# Side-chain swaps at a nanobody–toxin interface

The starting design was a nanobody (VHH) of 122 residues, modelled against a toxin from Pseudomonadota, or possibly one domain of that toxin.

Target sequence: MPYTLSKKAEQDLISIFVDGAQQFGEMQARKYHSELKMVFELLAENPLANRERVEFFPPIRIHPHKAHLLVYAADVSQGVYFVRILHQREDWRNTTFLGS

Starting nanobody sequence: QVQLQESGGGLVQAGGSLRLSCAASGSISSFDQLGWYRQAPGKEREFVATINSDGRTFYADSVKGRFTISRDNAKNTVYLQMNSLKPEDTAVYYCAVAEGGDIYRRSEIDYWGQGTQVTVSS

This is the structural model for those sequences.
């Protein structure tokens, strides 16, 4: 199954890379970037691995990976769609992710 | 403020089709998520379909392959084409719109329509 990233998820990935390069150097940032892409591919091959959270609009699935949460939706006809890549310390359960 | 009005509901025999429309009072081109929910008697309101600003569509498993969501920004309208209808599709269908973001808690959706009844007879 292919995967795609939303425009905001792409921006999240870029920010993660830039911050990682500044804090730990470009080699470590590239390693983590590649690692994230491998996780994207794994989720695309196993789209139901995480439960669907129907309390959200759109309904989403969440996969934790190290310091980040991979927020995505799964669709048989369109594949796995990553909506955001958020830092784990964000309180996504008690606040609106966006718009507030 | 955005006001939403659904139309296109009614009574249809199983196997039939309906097209629901949701007209918005303002431009929908900037909205990040537009979608449809439905509520059958005695059940909680459940997700049906949504379309985001990138044109990406999402469907509940129960409607995949039968329902198609689309948007017409020029007419400020979102549509739900419902084919191969089944009695279990009987519900009040609600239009929902979220702006300024990508992911919302369902309880925090700011704009809902008044609903349109769809009844599918066997």
């Amino acid at each position: 199954m292919p995967y795609t990233l939303s425009k905001k998820a792409e921006q999240d990935l870029i920010s993660i890379f830039v911050d990682g390069a500044q804090q730990f150097g470009e080699m470590q940032a590239r390693k983590y970037h590649s690692e994230l892409k491998m996780v994207f591919e794994l989720l695309a091959e196993n789209p139901l691995a995480n439960r669907e959270r129907v309390e959200f609009f759109p309904p989403i699935r969440i996969h934790p990976h190290k310091a980040h949460l991979l927020v995505y939706a799964a669709d048989v006809s369109q594949g796995v769609y990553f909506v955001r890549i958020l830092h784990q310390r964000e309180d996504w359960r008690n606040t609106t992710f966006l718009g507030s | 403020q955005v006001q939403l009005q659904e139309s296109g509901g009614g009574l249809v025999q199983a196997g039939g089709s309906l097209r629901l429309s949701c007209a918005a009072s303002g431009s929908i081109s900037s909205f990040d998520q537009l979608g449809w929910y439905r509520q059958a008697p005695g059940k909680e309101r459940e997700f049906v379909a949504t379309i985001n600003s990138d044109g990406r569509t999402f469907y509940a498993d129960s409607v995949k392959g039968r329902f198609t969501i689309s948007r017409d920004n020029a007419k400020n309208t979102v549509y739900l084409q419902m084919n191969s209808l089944k009695p279990e599709d009987t519900a009040v269908y609600y239009c929902a719109v979220a702006e300024g973001g990508d992911i919302y808690r369902r309880s925090e959706i700011d704009y809902w329509g008044q609903g349109t009844q769809v009844t599918v007879s066997s």

Numbering is sequential along each chain, not by an antibody scheme, and residues belong to the nanobody unless assigned to the toxin. All structures and binding effects were computed rather than measured, and may be mistaken.

The nanobody sat around a toxin loop bearing F57, whose ring touched Q33 in CDR1, framework Y37, T50 in CDR2, and A98, Y104 and I109 in CDR3. CDR2 also met a toxin strand at Y81. In CDR3, D102 formed a salt bridge with toxin K8, while I103 nestled among toxin F56, I60, V71, V83 and F97. Each candidate was built from and compared with the template, the best design up to that point.

## 1. Q33R/F58Y

With Q33R/F58Y, predicted affinity worsened. Q33 had rested against toxin F57 and P58, and F58 in CDR2 against toxin A73 and Y81. The swaps brought a charge and a hydroxyl to these largely nonpolar surfaces, but no reliable pose emerged to show whether either was responsible.

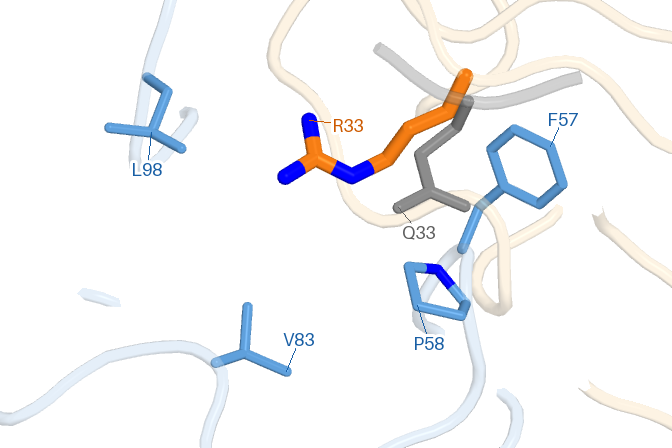
Q33R near toxin F57, P58, V83 and L98, with the variant laid onto the earlier pose (old side chain gray, new one orange, target residues blue). Here and below, any dashes link polar atoms that lie close in one sampled model; the description keeps to bonds found in a majority of the models.

## 2. L34I/D54E

L34I/D54E was predicted to stabilize the complex. Position 34 in CDR1 only grazed toxin F57 with either side chain. In CDR2, E54 kept the aspartate's hydrogen bond to toxin Y81, and also reached toxin S6 and K7, bonding to the K7 backbone. The longer reach was a plausible cause, although neither swap was tested alone. Both entered the template.

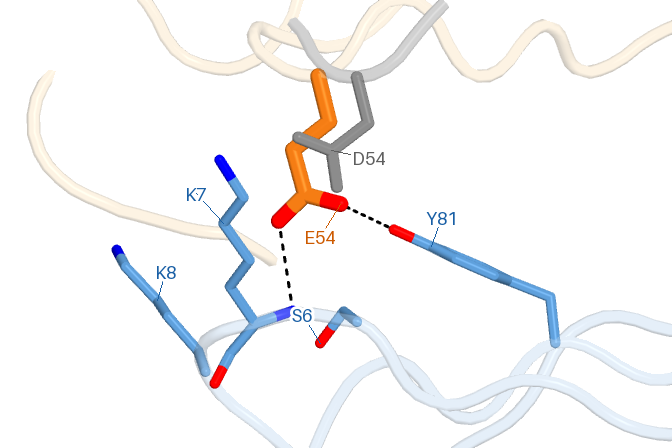
D54E with toxin S6, K7, K8 and Y81.

## 3. T50F/R106Y

T50F/R106Y probably made a worse binder. T50 had lain against toxin F57 and P58, and the backbone of R106 in CDR3 had bonded to that of toxin E55. A phenyl ring might have crowded the space that threonine filled, but the candidate's placement was too uncertain to confirm this.

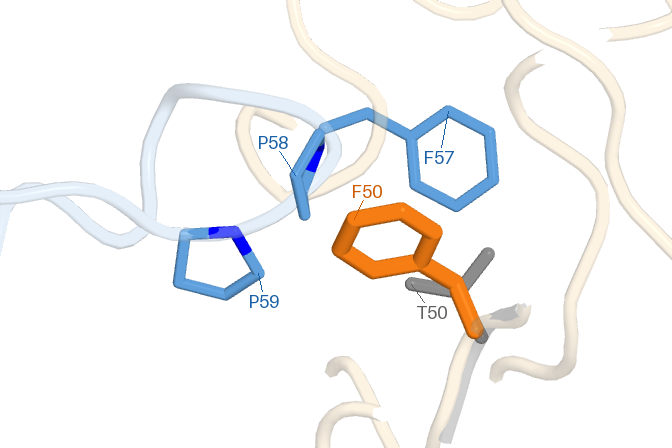
T50F near toxin F57, P58 and P59, with the variant laid onto the earlier pose.

## 4. F58Q

After F58Q, predicted affinity was about the same. Glutamine gave up the ring's packing on toxin P58, A73 and Y81 and hydrogen-bonded to the backbone of toxin P59, while T50 lost touch with the toxin loop. The polar bond may have offset the lost packing. The template kept F58.

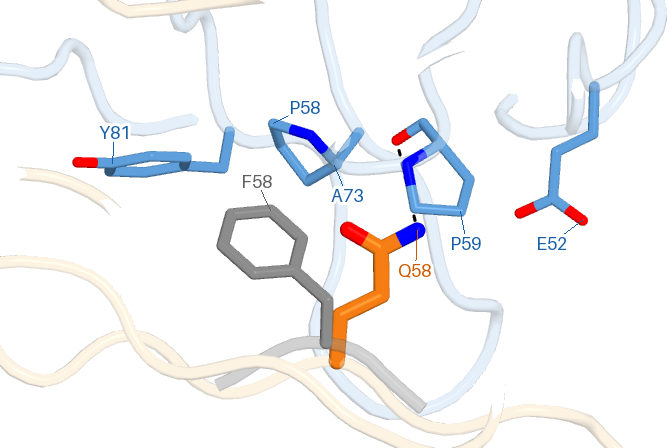
F58Q with toxin E52, P58, P59, A73 and Y81.

## 5. G101R

G101R stabilized the modelled complex. The CDR3 glycine had only brushed toxin K8, whereas arginine lay against T96 in a loop near the toxin's C-terminus. Contacts with toxin F57 shifted too, as F47 and R106 gained them and Q33 and T50 lost them. A long side chain apparently reached surface that glycine left unused, and R101 joined the template.

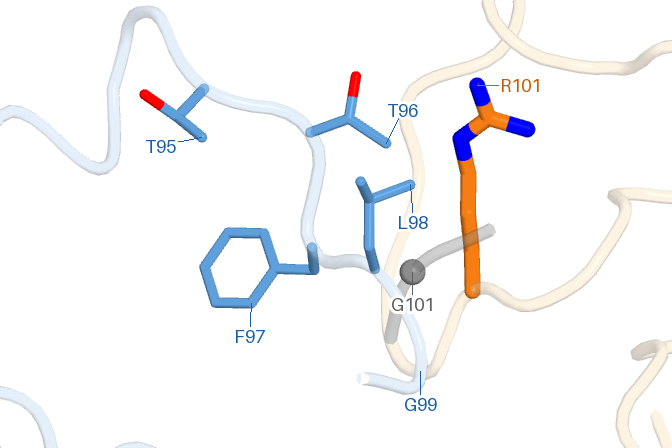
G101R with toxin T95, T96, F97, L98 and G99.

## 6. R105Y

R105Y was expected to bind less well. The CDR3 arginine had packed on toxin F56 and hydrogen-bonded to the backbone of toxin R93. Tyrosine touched toxin E55, F56 and R93 but made no such bond. Broader packing seemed a poor substitute for a flexible, charged hydrogen-bond donor.

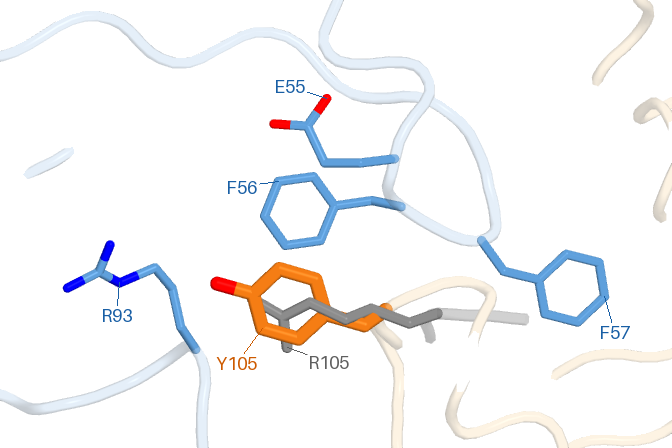
R105Y with toxin E55, F56, F57 and R93.

## 7. R105Y/I109N

Predicted affinity fell with R105Y/I109N. Tyrosine again lacked the bond to toxin R93, lying against toxin E55 and F56. Neither residue at position 109 made a steady contact in this comparison, so the swap at 105 could have accounted for the result.

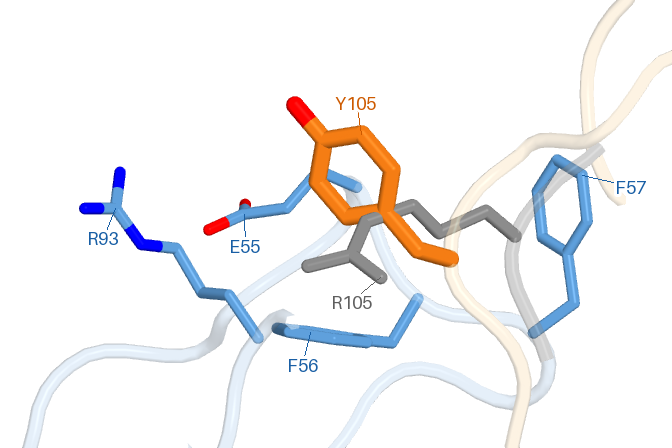
R105Y with toxin E55, F56, F57 and R93.

## 8. N52M/Y104W

N52M/Y104W was computed to destabilize the complex. Methionine in CDR2 lost the hydrogen bond from N52 to toxin Y81 and scarcely met that ring. W104 preserved the main-chain bond to toxin F57 but not the tyrosine's packing against it. Either loss could have mattered.

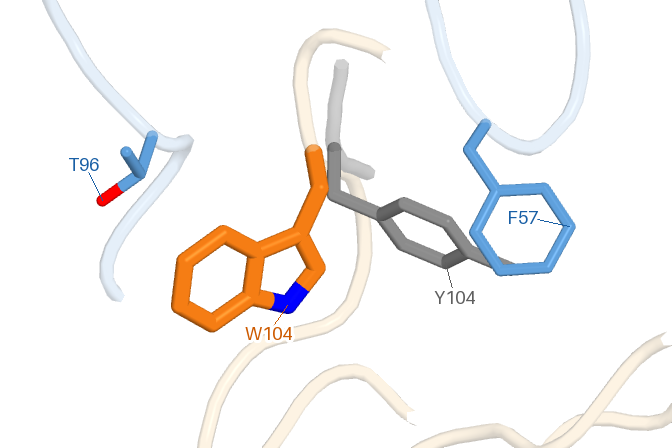
Y104W with toxin F57 and T96.

## 9. D102S/R106G

D102S/R106G was probably a weaker binder. D102 had formed salt bridges with toxin K8 and R84 and a backbone bond with toxin F97; the short, neutral serine made only glancing contacts. Glycine at 106 lost the packing on toxin F57. Removing an acid from between basic residues was a likely cost, though not an isolated one.

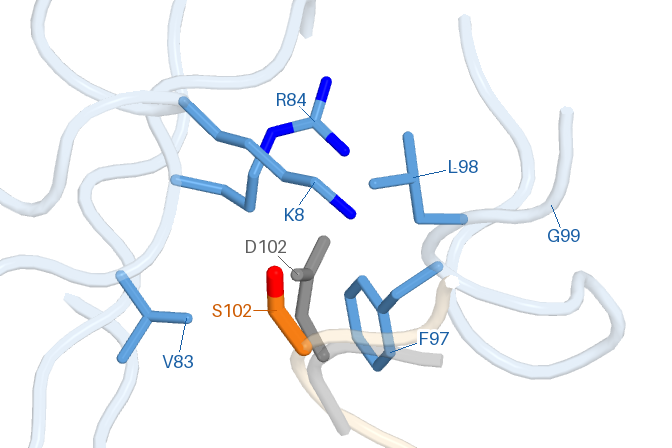
D102S with toxin K8, V83, R84, F97, L98 and G99.

## 10. Y104V/D110L

Y104V/D110L improved the predicted affinity. Valine retained both the backbone bond and the packing with toxin F57, and Q33, T50 and A98 came into contact with that ring as R106 left it. The smaller side chain may have let the nanobody close around it. Position 110 in CDR3 had no steady contact before or after, so its share was unknown. Both swaps were carried forward.

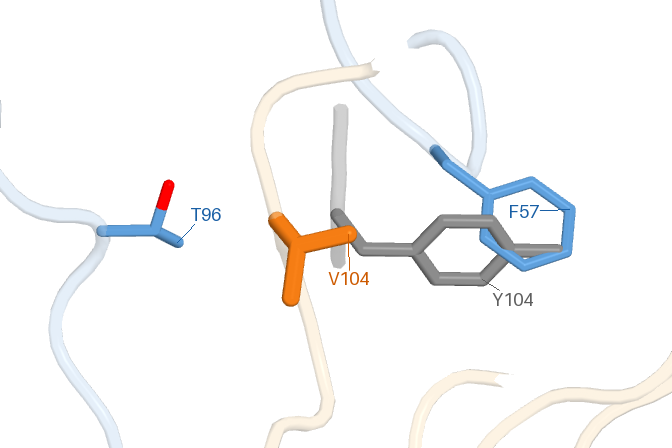
Y104V with toxin F57 and T96.

## 11. D102Q/I109F

D102Q/I109F greatly destabilized the predicted complex. Glutamine touched toxin K8 and V83 but, lacking a charge, could not maintain the salt bridges to toxin K8 and R84. I109 now packed on toxin F57 in the template, and phenylalanine failed to do so. Lost charge pairing and lost packing may have compounded each other.

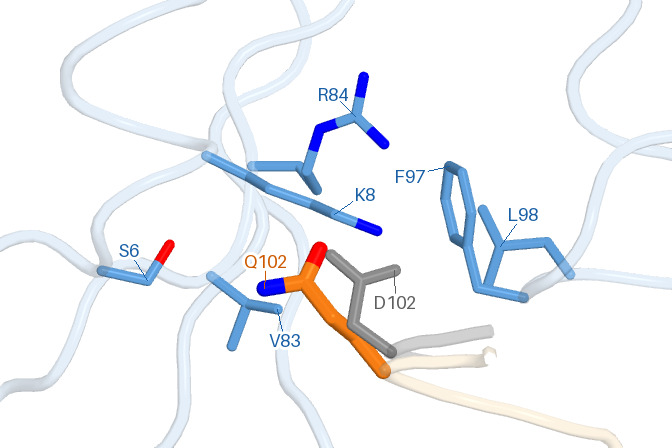
D102Q with toxin S6, K8, V83, R84, F97 and L98.

## 12. V104Y/R105Y

V104Y/R105Y probably made a far worse binder. V104 had held toxin F57 through both backbone and side chain, and R105 had rested on toxin F56. Both tyrosines merely skimmed the toxin loop, and the backbone bond disappeared. Adjacent bulky rings may have kept this stretch of CDR3 from seating.

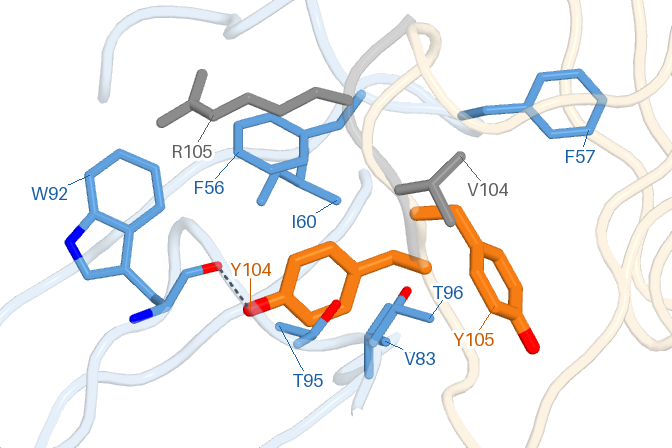
V104Y/R105Y with toxin F56, F57, I60, V83, W92, T95 and T96, the old binder laid onto the new pose.

## 13. V104Y/I109N

Predicted affinity dropped sharply with V104Y/I109N. Tyrosine kept the valine's bond and packing with toxin F57, but the polar asparagine lost the isoleucine's contact with that ring. In CDR2, R56 and T57 lost hydrogen bonds to toxin G79 and Q78, respectively, while R56 gained one to toxin T4. These changes did not clearly explain so large a drop.

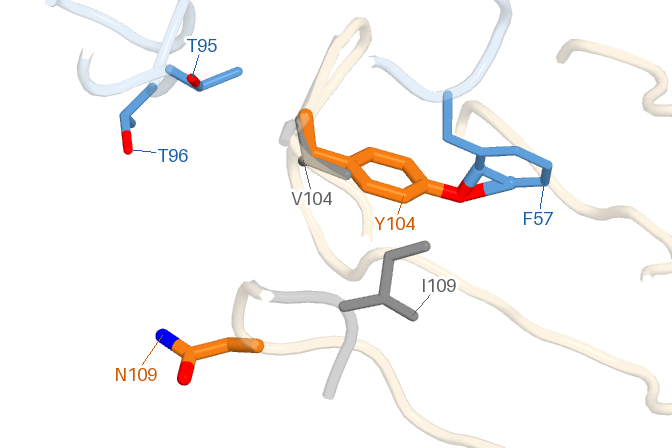
V104Y/I109N with toxin F57, T95 and T96.

## 14. T57Y/F58L

In the model, T57Y/F58L destabilized the complex. Y57 in CDR2 kept its backbone bond to toxin Q78 but replaced the threonine's side-chain bond with packing. L58 touched toxin P59 instead of P58, A73 and Y81. Since glutamine had been tolerated at 58, losing the ring was not a sufficient explanation; leucine may have suffered from offering no compensating hydrogen bond.

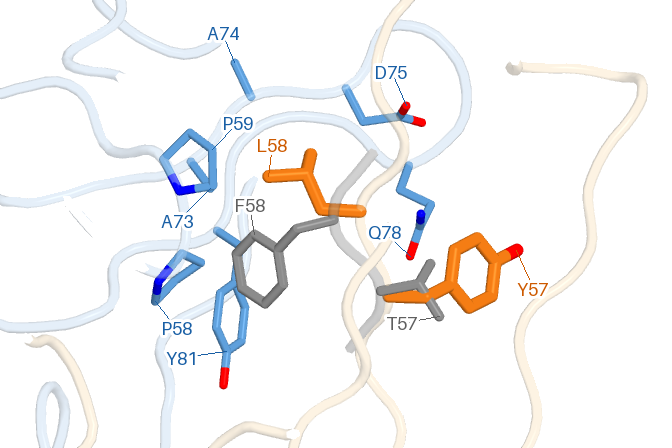
T57Y/F58L with toxin P58, P59, A73, A74, D75, Q78 and Y81.

## 15. R56H/D102Q

R56H/D102Q was likely a poorer binder. Histidine in CDR2 stayed against toxin Y81 but lost the arginine's hydrogen bonds to toxin Q78 and G79. Q102 touched toxin K8, V83 and R84 without forming salt bridges. The result fitted a need for negative charge at 102, although both swaps removed polar interactions.

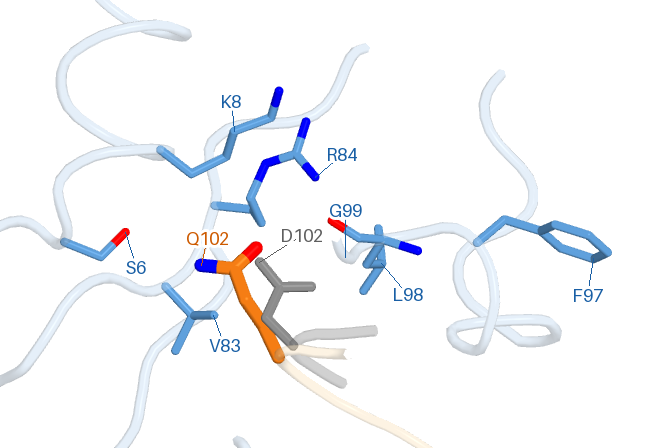
D102Q with toxin S6, K8, V83, R84, F97, L98 and G99.

## 16. R56H/E99L

With R56H/E99L, predicted affinity rose. H56 again retained only the packing on toxin Y81, and position 99 in CDR3 had no steady contact as glutamate or leucine, so the contacts left the gain unexplained. The arginine's hydrogen bonds appeared dispensable, which pointed to D102Q as the liability in candidate 15. Both swaps entered the template.

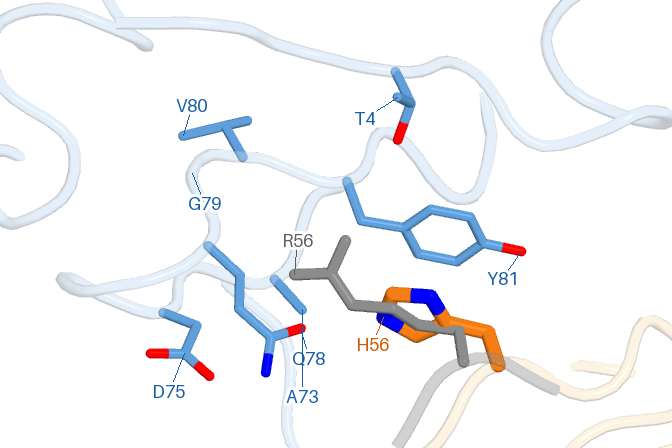
R56H with toxin T4, A73, D75, Q78, G79, V80 and Y81.

## 17. V104Y/R105Y

On the updated template, V104Y/R105Y was predicted to destabilize the complex. Y104 held toxin F57 but lost the valine's contact with toxin T96, and Y105 traded the bond to toxin R93 for packing. A salt bridge between D32 in CDR1 and toxin K8 also vanished, suggesting that the disturbance spread beyond CDR3.

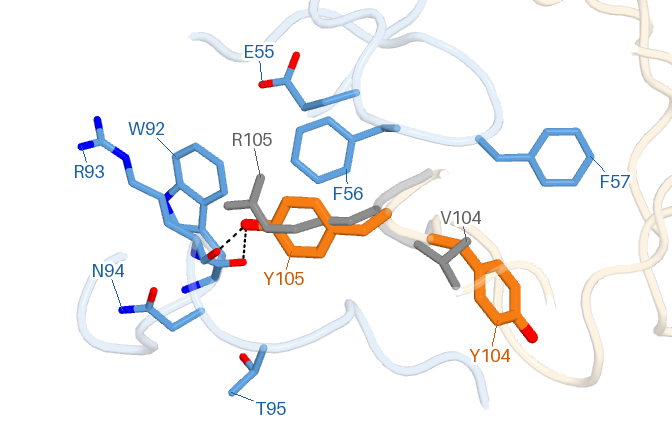
V104Y/R105Y with toxin E55, F56, F57, W92, R93, N94 and T95.

## 18. V104Y/I109N

V104Y/I109N was probably a much worse binder on this template too. Y104 kept the backbone bond to toxin F57 but lost the valine's packing on toxin F57 and T96. N109 made no steady contact, and the salt bridge from D32 to toxin K8 was absent. L110 moved against toxin F57, apparently without making up for the aliphatic side chains removed.

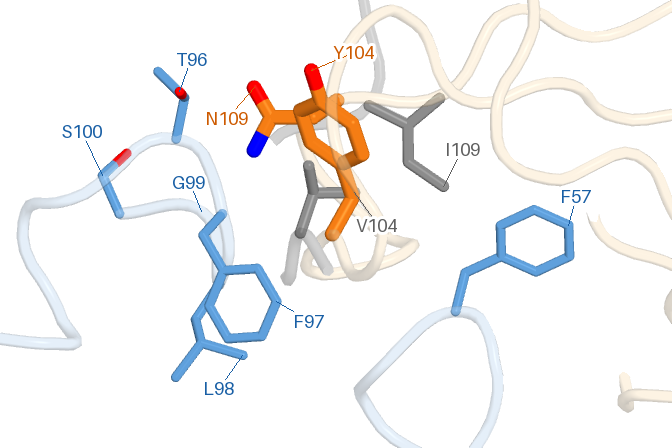
V104Y/I109N with toxin F57, T96, F97, L98, G99 and S100.

## The resulting design and the target's preferences

The best design overall was candidate 16, which differed from the start by L34I/D54E/R56H/E99L/G101R/Y104V/D110L. It was predicted to bind far better than the starting nanobody, and its interface was modelled with confidence.

Final nanobody sequence: QVQLQESGGGLVQAGGSLRLSCAASGSISSFDQIGWYRQAPGKEREFVATINSEGHTFYADSVKGRFTISRDNAKNTVYLQMNSLKPEDTAVYYCAVALGRDIVRRSEILYWGQGTQVTVSS

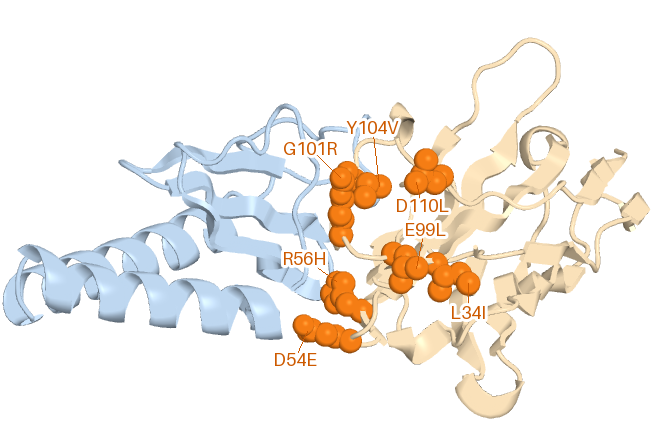
The final complex, with the toxin pale blue, the nanobody pale orange and the side chains that differ from the start as orange spheres.

The predictions favored a close, largely nonpolar enclosure for toxin F57, supplied by Q33, Y37, F47, T50, A96, A98, V104 and I109. Compact aliphatic residues appeared to suit 104 and 109, though these positions were only changed alongside others. I103, never varied, filled the neighboring hydrophobic patch, and the backbones of 104 and 106 bonded to toxin F57 and E55.

Around this core, the models favored an acid at 102 facing toxin K8 and R84, with D32 also pairing with K8. Arginine was preferred to glycine at 101, where it finally met toxin T96, F97 and L98, and to tyrosine at 105, where it bonded to the toxin R93 backbone. Toxin Y81 was served by hydrogen-bonding side chains at 52 and 54, with glutamate at 54 also reaching toxin K7. Histidine sufficed at 56, and position 58 accepted phenylalanine or glutamine.

The predictions argued most consistently against neutralizing 102 or placing tyrosine at 105. With less certainty, because the swaps came in pairs, they also disfavored large rings at 50, 104 or 109, arginine at 33 and asparagine at 109, all of which bordered toxin F57.